Engineer: The target is acyl carrier protein from Cyanophyceae, with this sequence: MDTQNILKTYISQTLLNDRQLVEIDDDLLGESIIDSMGVMQLVAFVEMTFNCKVPQSDITITNFRTIKAIDTYLSNRSL

The starting nanobody, numbered sequentially along its chain, is: QVKLQESGGGLVQPGESLTLSCAVSVRISSFDLMGWYRQAPGKQREMVASISDGGATNYLDSVKGRFTVSRDNTKNTVKLQMNSLKPEDTAIYYCNAFRLDESGYSDYWGQGTQVTVSS

Co-folded model of the target and the binder:
């Protein structure tokens, strides 16, 4: 999935500086892959890259726990 | 209200150790991540160590093998054991607690504690 690969690349290269591989089902918080500042940076990246606004009420565990969840969230917003 | 209070900072010589402690006013199991950040003068704040509710940890590369983050849910504390300290570790160290749930996110910071490693 192009969206999933975009997110995978951003997290691995920019947030983690290529220190580890990230899979689409990895629990980003539960596995301590990203931190609180990383979540904020990820939201900003999503808004810029996908030309959308993510309301604060949408920054939830359901929508942002995994790369797959973010992809699903973005797909549900598209029409 | 959630309050975080750091302690354990100070002035040390290279190679010495310090233990930072963060006391939290609520159960720390209510947070997805807790951890330690640091900020040196003129630099951006950077993550040093983080620990999830399930015990998964992550470390800044330059501190791996020297620093250990741990949590004690019964005492509502998070600790950072800092061994083999170097002058480059000099910074203000901040405790952070982060929760992401169905109603949104919550992000809490302590006031910071100074760590100075003489050169």
């Amino acid at each position: 999935m192009d969206t999933q690969n975009i997110l995978k690349t951003y997290i691995s290269q920019t947030l983690l500086n290529d220190r580890q591989l990230v899979e689409i089902d990895d629990d980003l918080l539960g596995e301590s892959i990203i931190d609180s500042m990383g979540v904020m940076q990820l939201v900003a990246f999503v808004e810029m890259t996908f030309n959308c606004k993510v309301p604060q009420s949408d920054i939830t565990i359901t929508n942002f726990r995994t790369i797959k969840a973010i992809d699903t969230y973005l797909s549900n917003r598209s029409l | 209200q959630v309050k975080l209070q750091e302690s354990g900072g100070g002035l040390v010589q290279p190679g010495e150790s310090l233990t930072l402690s963060c006391a939290v006013s609520v159960r720390i199991s209510s947070f997805d991540l807790m951890g330690w950040y640091r900020q040196a003068p003129g630099k951006q704040r950077e993550m040093v160590a983080s620990i999830s509710d399930g015990g998964a940890t992550n470390y800044l590369d330059s501190v791996k093998g020297r620093f250990t983050v741990s949590r004690d849910n019964t005492k509502n504390t998070v600790k950072l054991q800092m061994n083999s300290l170097k002058p480059e570790d000099t910074a203000i160290y901040y405790c952070n607690a982060f929760r992401l749930d169905e109603s949104g996110y919550s992000d809490y910071w302590g006031q910071g504690t100074q760590v100075t490693v003489s050169s």

Analyst: All structures and outcomes here come from computation, so affinities are predicted rather than measured.

Engineer: What does N58R do in the binder's CDR2?

Analyst: Predicted affinity rises. The asparagine rests against target S32 and hydrogen-bonds to its backbone. Arginine keeps that bond, adds bonds to target Q20 and the I33 backbone, and lies against L16 and I33. It probably helps by combining a long, partly nonpolar stem with a tip rich in hydrogen-bond donors. N58R is carried forward.

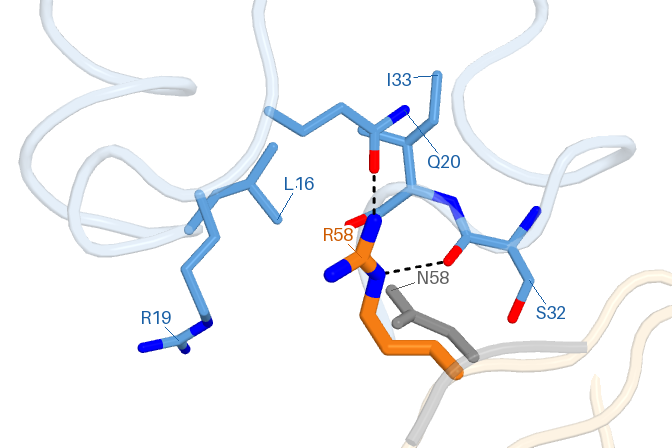
N58R near target L16, R19, Q20, S32 and I33, with the old side chain gray, the new one orange and the target blue. In every panel, a dashed line is a polar contact in that particular model; a bond that most other predictions lack is treated as absent in the text.

Engineer: What about L100A, in CDR3?

Analyst: Predicted affinity falls sharply. The leucine nestles among target L29, I59, T60 and I61, a largely hydrophobic patch. With alanine, the binder cannot be placed reliably, plausibly because a methyl group leaves that patch unfilled.

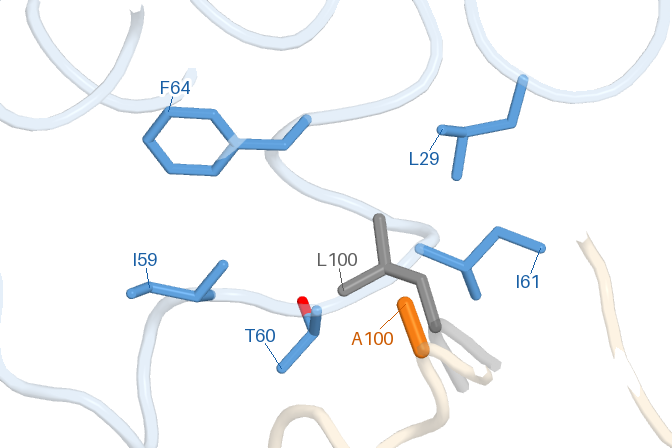
L100A with target L29, I59, T60, I61 and F64.

Engineer: And L100K at the same position?

Analyst: It brings a large fall in predicted affinity, and no dependable model of the complex. Lysine has the length, but it would put a charge among the nonpolar target groups that leucine touches, which is likely costly.

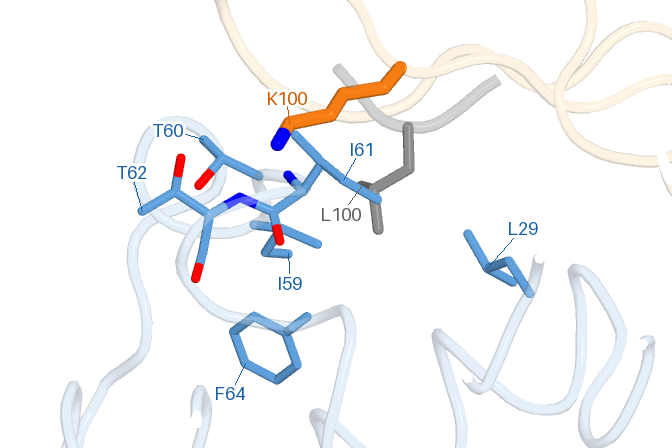
L100K laid onto the earlier design's pose, with target L29, I59, T60, I61, T62 and F64.

Engineer: How does F98I fare, also in CDR3?

Analyst: Predicted affinity is about unchanged. Phenylalanine touches target L29, S36 and V39, while isoleucine keeps only L29 and S36. Binder Y105 picks up V39 and a hydrogen bond to S36, and binder L100 reaches target F64. Against that, binder Y37 and N96 lose bonds to S36, and binder L33 leaves target L29. These changes seem to balance, and F98 stays.

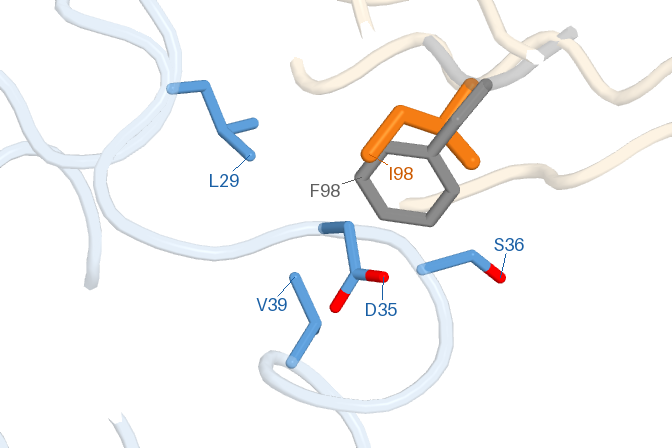
F98I with target L29, D35, S36 and V39.

Engineer: What happens with N96G, at the base of CDR3?

Analyst: Predicted affinity falls a long way. The asparagine hydrogen-bonds to target S36, and with glycine the binder's position becomes uncertain. The F98I mutant loses that bond without a net cost, so added backbone flexibility or lost support for the loop may also matter.

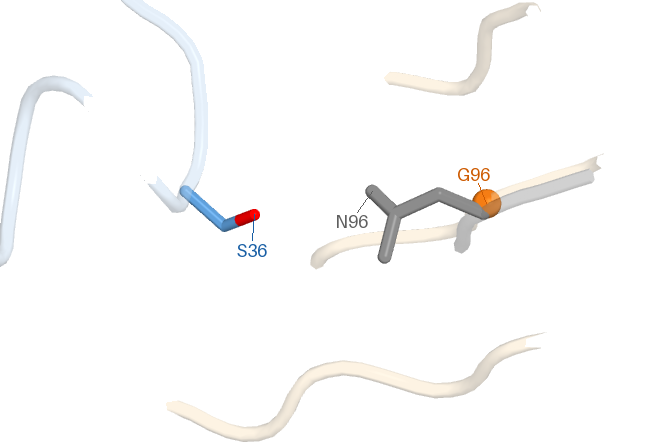
N96G beside target S36.

Engineer: What does L100Y give?

Analyst: A fall in predicted affinity. Tyrosine keeps leucine's partners and adds target F64. However, binder L33 loses target L29, binder E102 loses target I61, and binder R58 trades its bond to the S32 backbone for simple contact. The larger ring may reach further at the price of unsettling the surrounding fit.

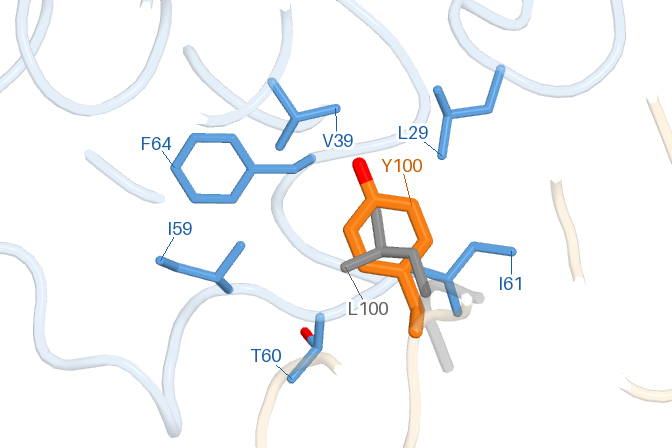
L100Y with target L29, V39, I59, T60, I61 and F64.

Engineer: And the F98Y mutant?

Analyst: Its predicted affinity falls. The ring meets target L29, S36 and V39 just as before, so the contacts do not explain the result. One possibility is that the added hydroxyl sheds water without finding a hydrogen-bond partner.

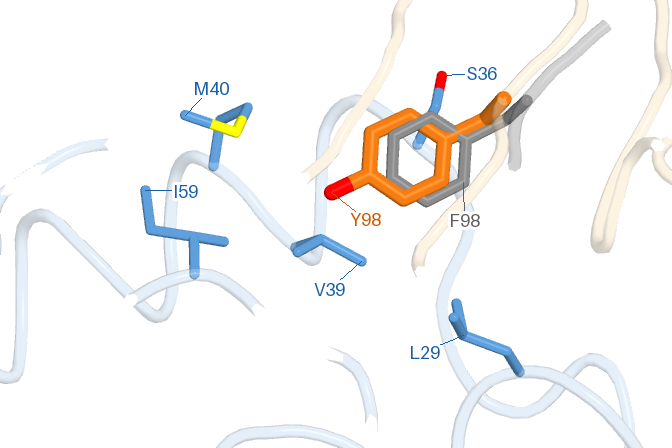
F98Y with target L29, S36, V39, M40 and I59.

Engineer: What comes of L33M/R58N, in CDR1 and CDR2?

Analyst: Predicted affinity falls steeply. Binder L33 touches target L29, S32 and D35; methionine loses D35, and neighboring binder D32 loses L29. Asparagine at 58 bonds to target R19 and the S32 backbone but gives up arginine's contacts with L16, Q20 and I33. Undoing N58R should cost something, though methionine may contribute too.

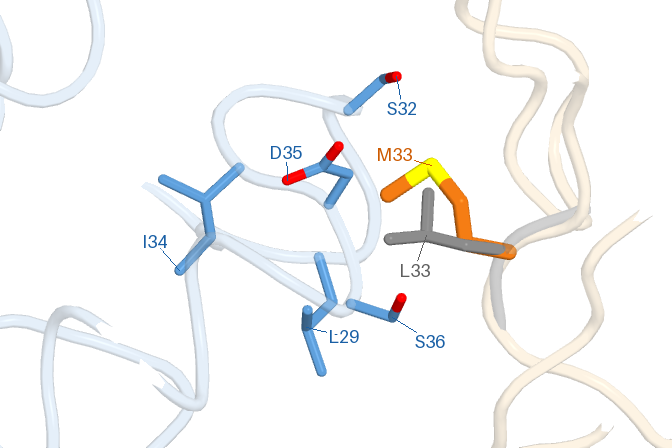
L33M with target L29, S32, I34, D35 and S36.

Engineer: How about L100P?

Analyst: The fall in predicted affinity is large, and no binding arrangement emerges with confidence. Proline is nonpolar but probably too short to replace leucine against target L29, I59, T60 and I61. It may also distort the loop beside binder D101, whose backbone bonds to that of I61.

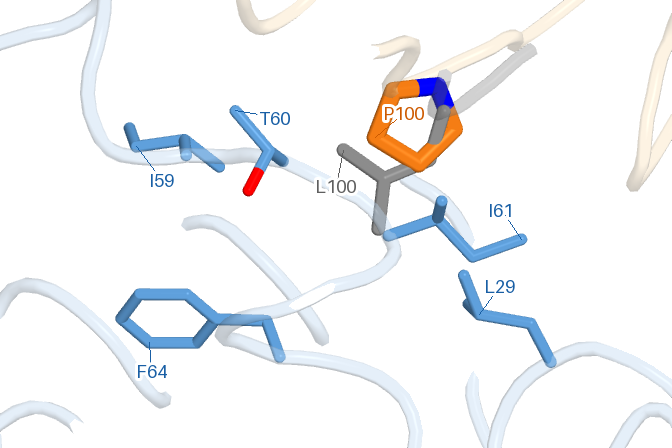
L100P with target L29, I59, T60, I61 and F64.

Engineer: What does L33S/F98V do across CDR1 and CDR3?

Analyst: Predicted affinity falls heavily, leaving the modelled complex unreliable. Both original side chains touch target L29, so shrinking them together may remove too much hydrophobic cover. Their separate effects are unknown.

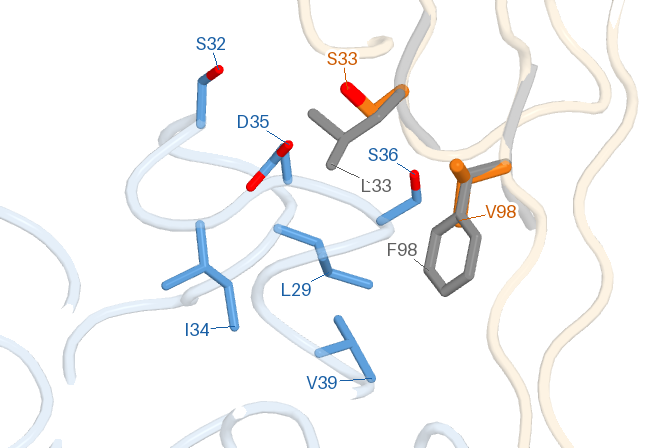
L33S/F98V laid onto the earlier design's pose, with target L29, S32, I34, D35, S36 and V39.

Engineer: And L100H?

Analyst: Here predicted affinity falls far, with no trustworthy placement of the binder. Histidine's polar ring seems a poor substitute for leucine against target L29, I59 and I61. Tyrosine, with more nonpolar surface, costs less.

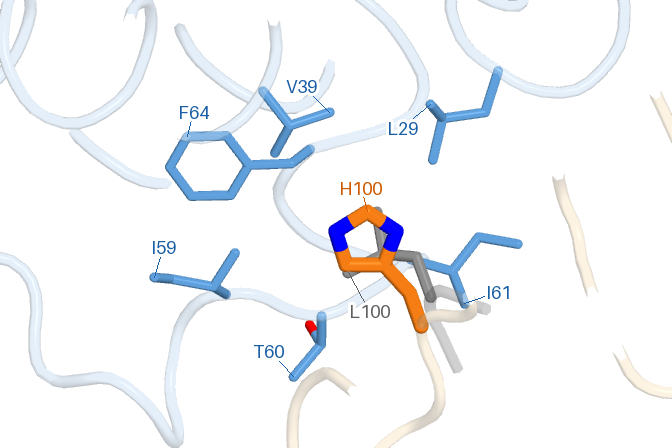
L100H with target L29, V39, I59, T60, I61 and F64.

Engineer: What is the effect of S103D, in CDR3?

Analyst: Predicted affinity rises sharply. Serine only grazes target T60, and aspartate only grazes S57 and T60, so its own contacts do not account for the gain. Elsewhere, binder F98 reaches target M40 and binder L100 reaches target F64, while binder E102 lets go of target I61 and T62. The loop may settle in a way that seats its hydrophobic residues better. The best design so far now carries N58R/S103D.

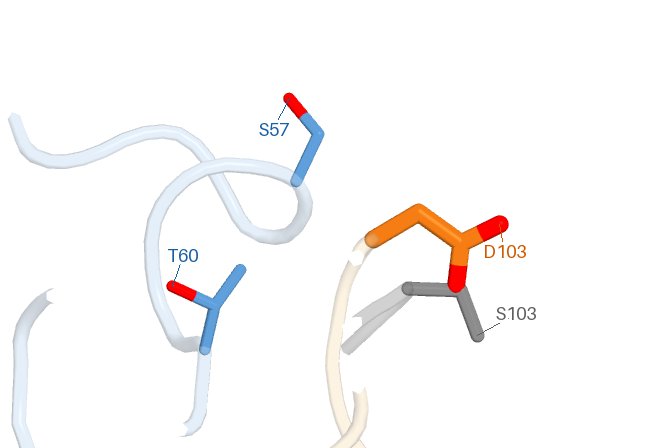
S103D beside target S57 and T60.

Engineer: What does F98W do on that background?

Analyst: It causes a large fall in predicted affinity. Tryptophan keeps target L29, S36 and V39 but loses M40, and framework Y37 of the binder loses its bond to the target S36 backbone. Together with tyrosine's result, this suggests little tolerance for anything larger or more polar than phenylalanine.

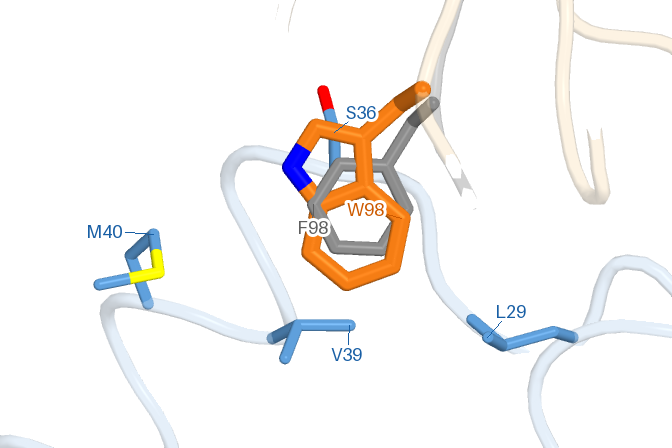
F98W with target L29, S36, V39 and M40.

Engineer: How does S50N/L100V turn out, in CDR2 and CDR3?

Analyst: Predicted affinity falls markedly. Position 50 swaps a hydrogen bond to target S32 for one to D35, and the shorter valine loses target I59 and F64. Binder Y37 also loses its bonds to target S36, although binder E102 regains target I61 and T62. Valine is a plausible cause given the other substitutions at 100, but neither edit is isolated.

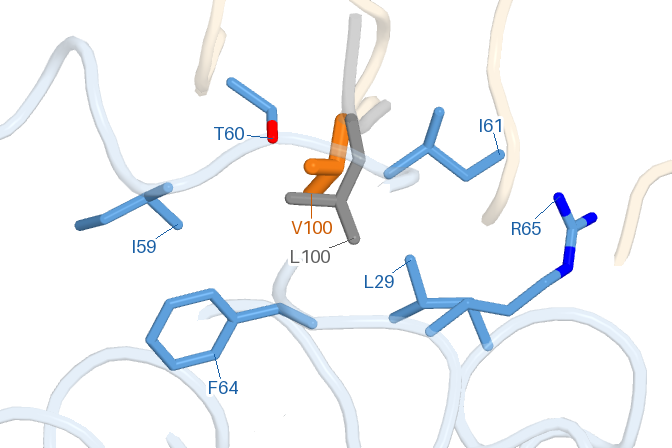
L100V with target L29, I59, T60, I61, F64 and R65.

Engineer: And S50N/D107M, in the same two loops?

Analyst: Predicted affinity rises. Asparagine at 50 gives up serine's bond to target S32 and leans against D35. In CDR3, aspartate at 107 hardly reaches target S36, whereas methionine lies against S36 and M40. Binder W109 gains contact with target M37, and binder L33 loses target S32. A flexible nonpolar side chain should suit this methionine-bearing helix, but the gain belongs to the pair. Both edits are carried forward.

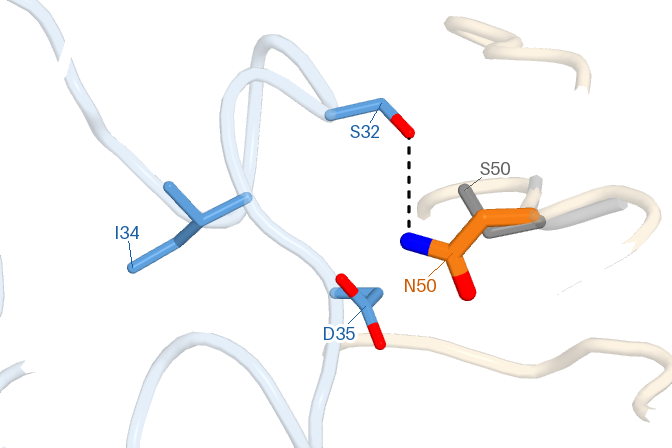
S50N with target S32, I34 and D35.

Engineer: What about T57A, in CDR2?

Analyst: Predicted affinity holds about steady. Threonine and alanine each just brush target S32, so this side chain appears to contribute little. T57 stays.

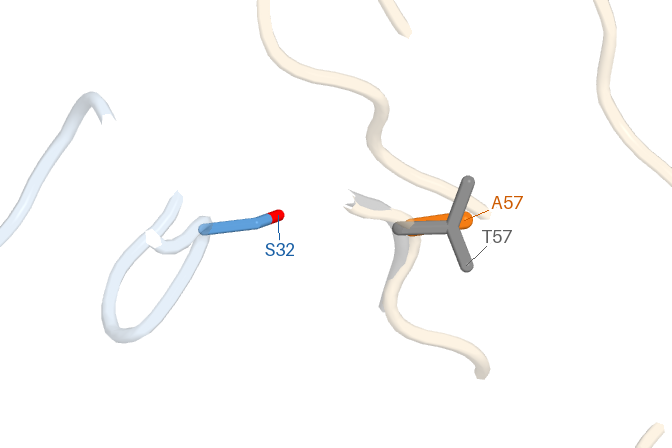
T57A beside target S32.

Engineer: What happens with S52L, in the same loop?

Analyst: Predicted affinity falls drastically, and the binder has no convincing position. Serine sits against target G30 and hydrogen-bonds to its backbone. Leucine's side chain cannot make that bond and is probably too bulky for so close an approach.

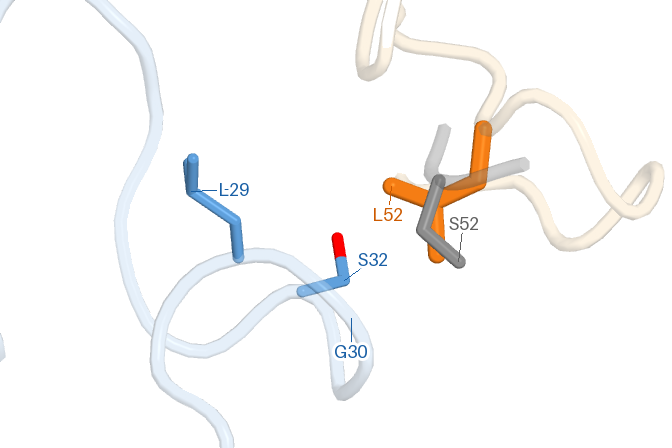
S52L with target L29, G30 and S32.

Engineer: And G104N, in CDR3?

Analyst: There is essentially no change in predicted affinity. Both residues only skim target Q56, S57, I59 and T60, so the amide seems to find nothing useful. G104 stays.

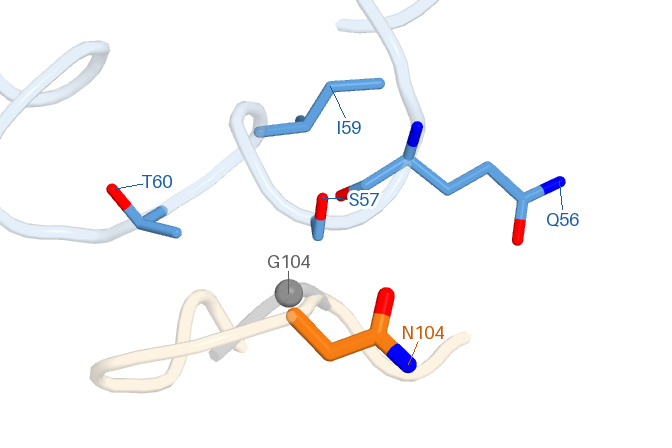
G104N with target Q56, S57, I59 and T60.

Engineer: Which design is best overall?

Analyst: The one carrying S50N/N58R/S103D/D107M, with predicted affinity far above the start and a confidently modelled interface. Its sequence is: QVKLQESGGGLVQPGESLTLSCAVSVRISSFDLMGWYRQAPGKQREMVANISDGGATRYLDSVKGRFTVSRDNTKNTVKLQMNSLKPEDTAIYYCNAFRLDEDGYSMYWGQGTQVTVSS

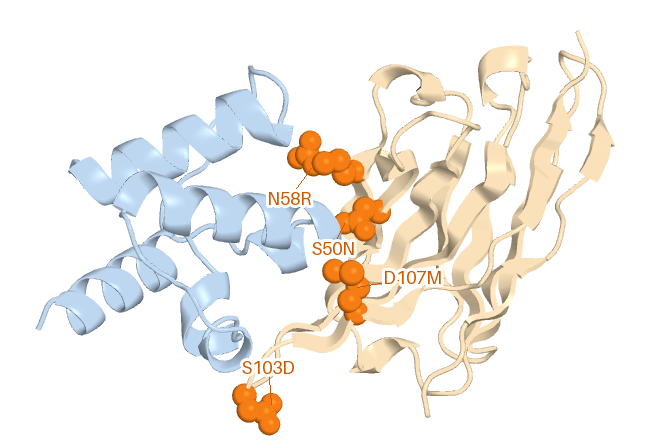
The final complex, with the target pale blue, the binder pale orange and side chains that differ from the start as orange spheres.

Engineer: What does this target want from a binder?

Analyst: The predictions favor closely fitted hydrophobic side chains in CDR3. Binder L100 covers target L29, I59, T60, I61 and F64, and leucine beats every replacement tried. Binder F98 covers target L29, S36, V39 and M40, with isoleucine about equal where tested. Binder L33 adds cover on L29.

Around that core, they favor polar residues that reach specific partners: binder R58 for target Q20 and the S32 and I33 backbone, a small S52 for the G30 backbone, and N96 for S36. Framework Y37 bonds to target D35 and S36, though it is never varied. Aspartate is favored at binder 103, apparently indirectly, and N50 and M107 are favored as a pair. Binder positions 57 and 104 tolerate the substitutions tried.

The predictions argue against shortened, charged or aromatic side chains at binder 100, larger or more polar rings at 98, shrinking 33 and 98 together, glycine at 96 and bulk at 52.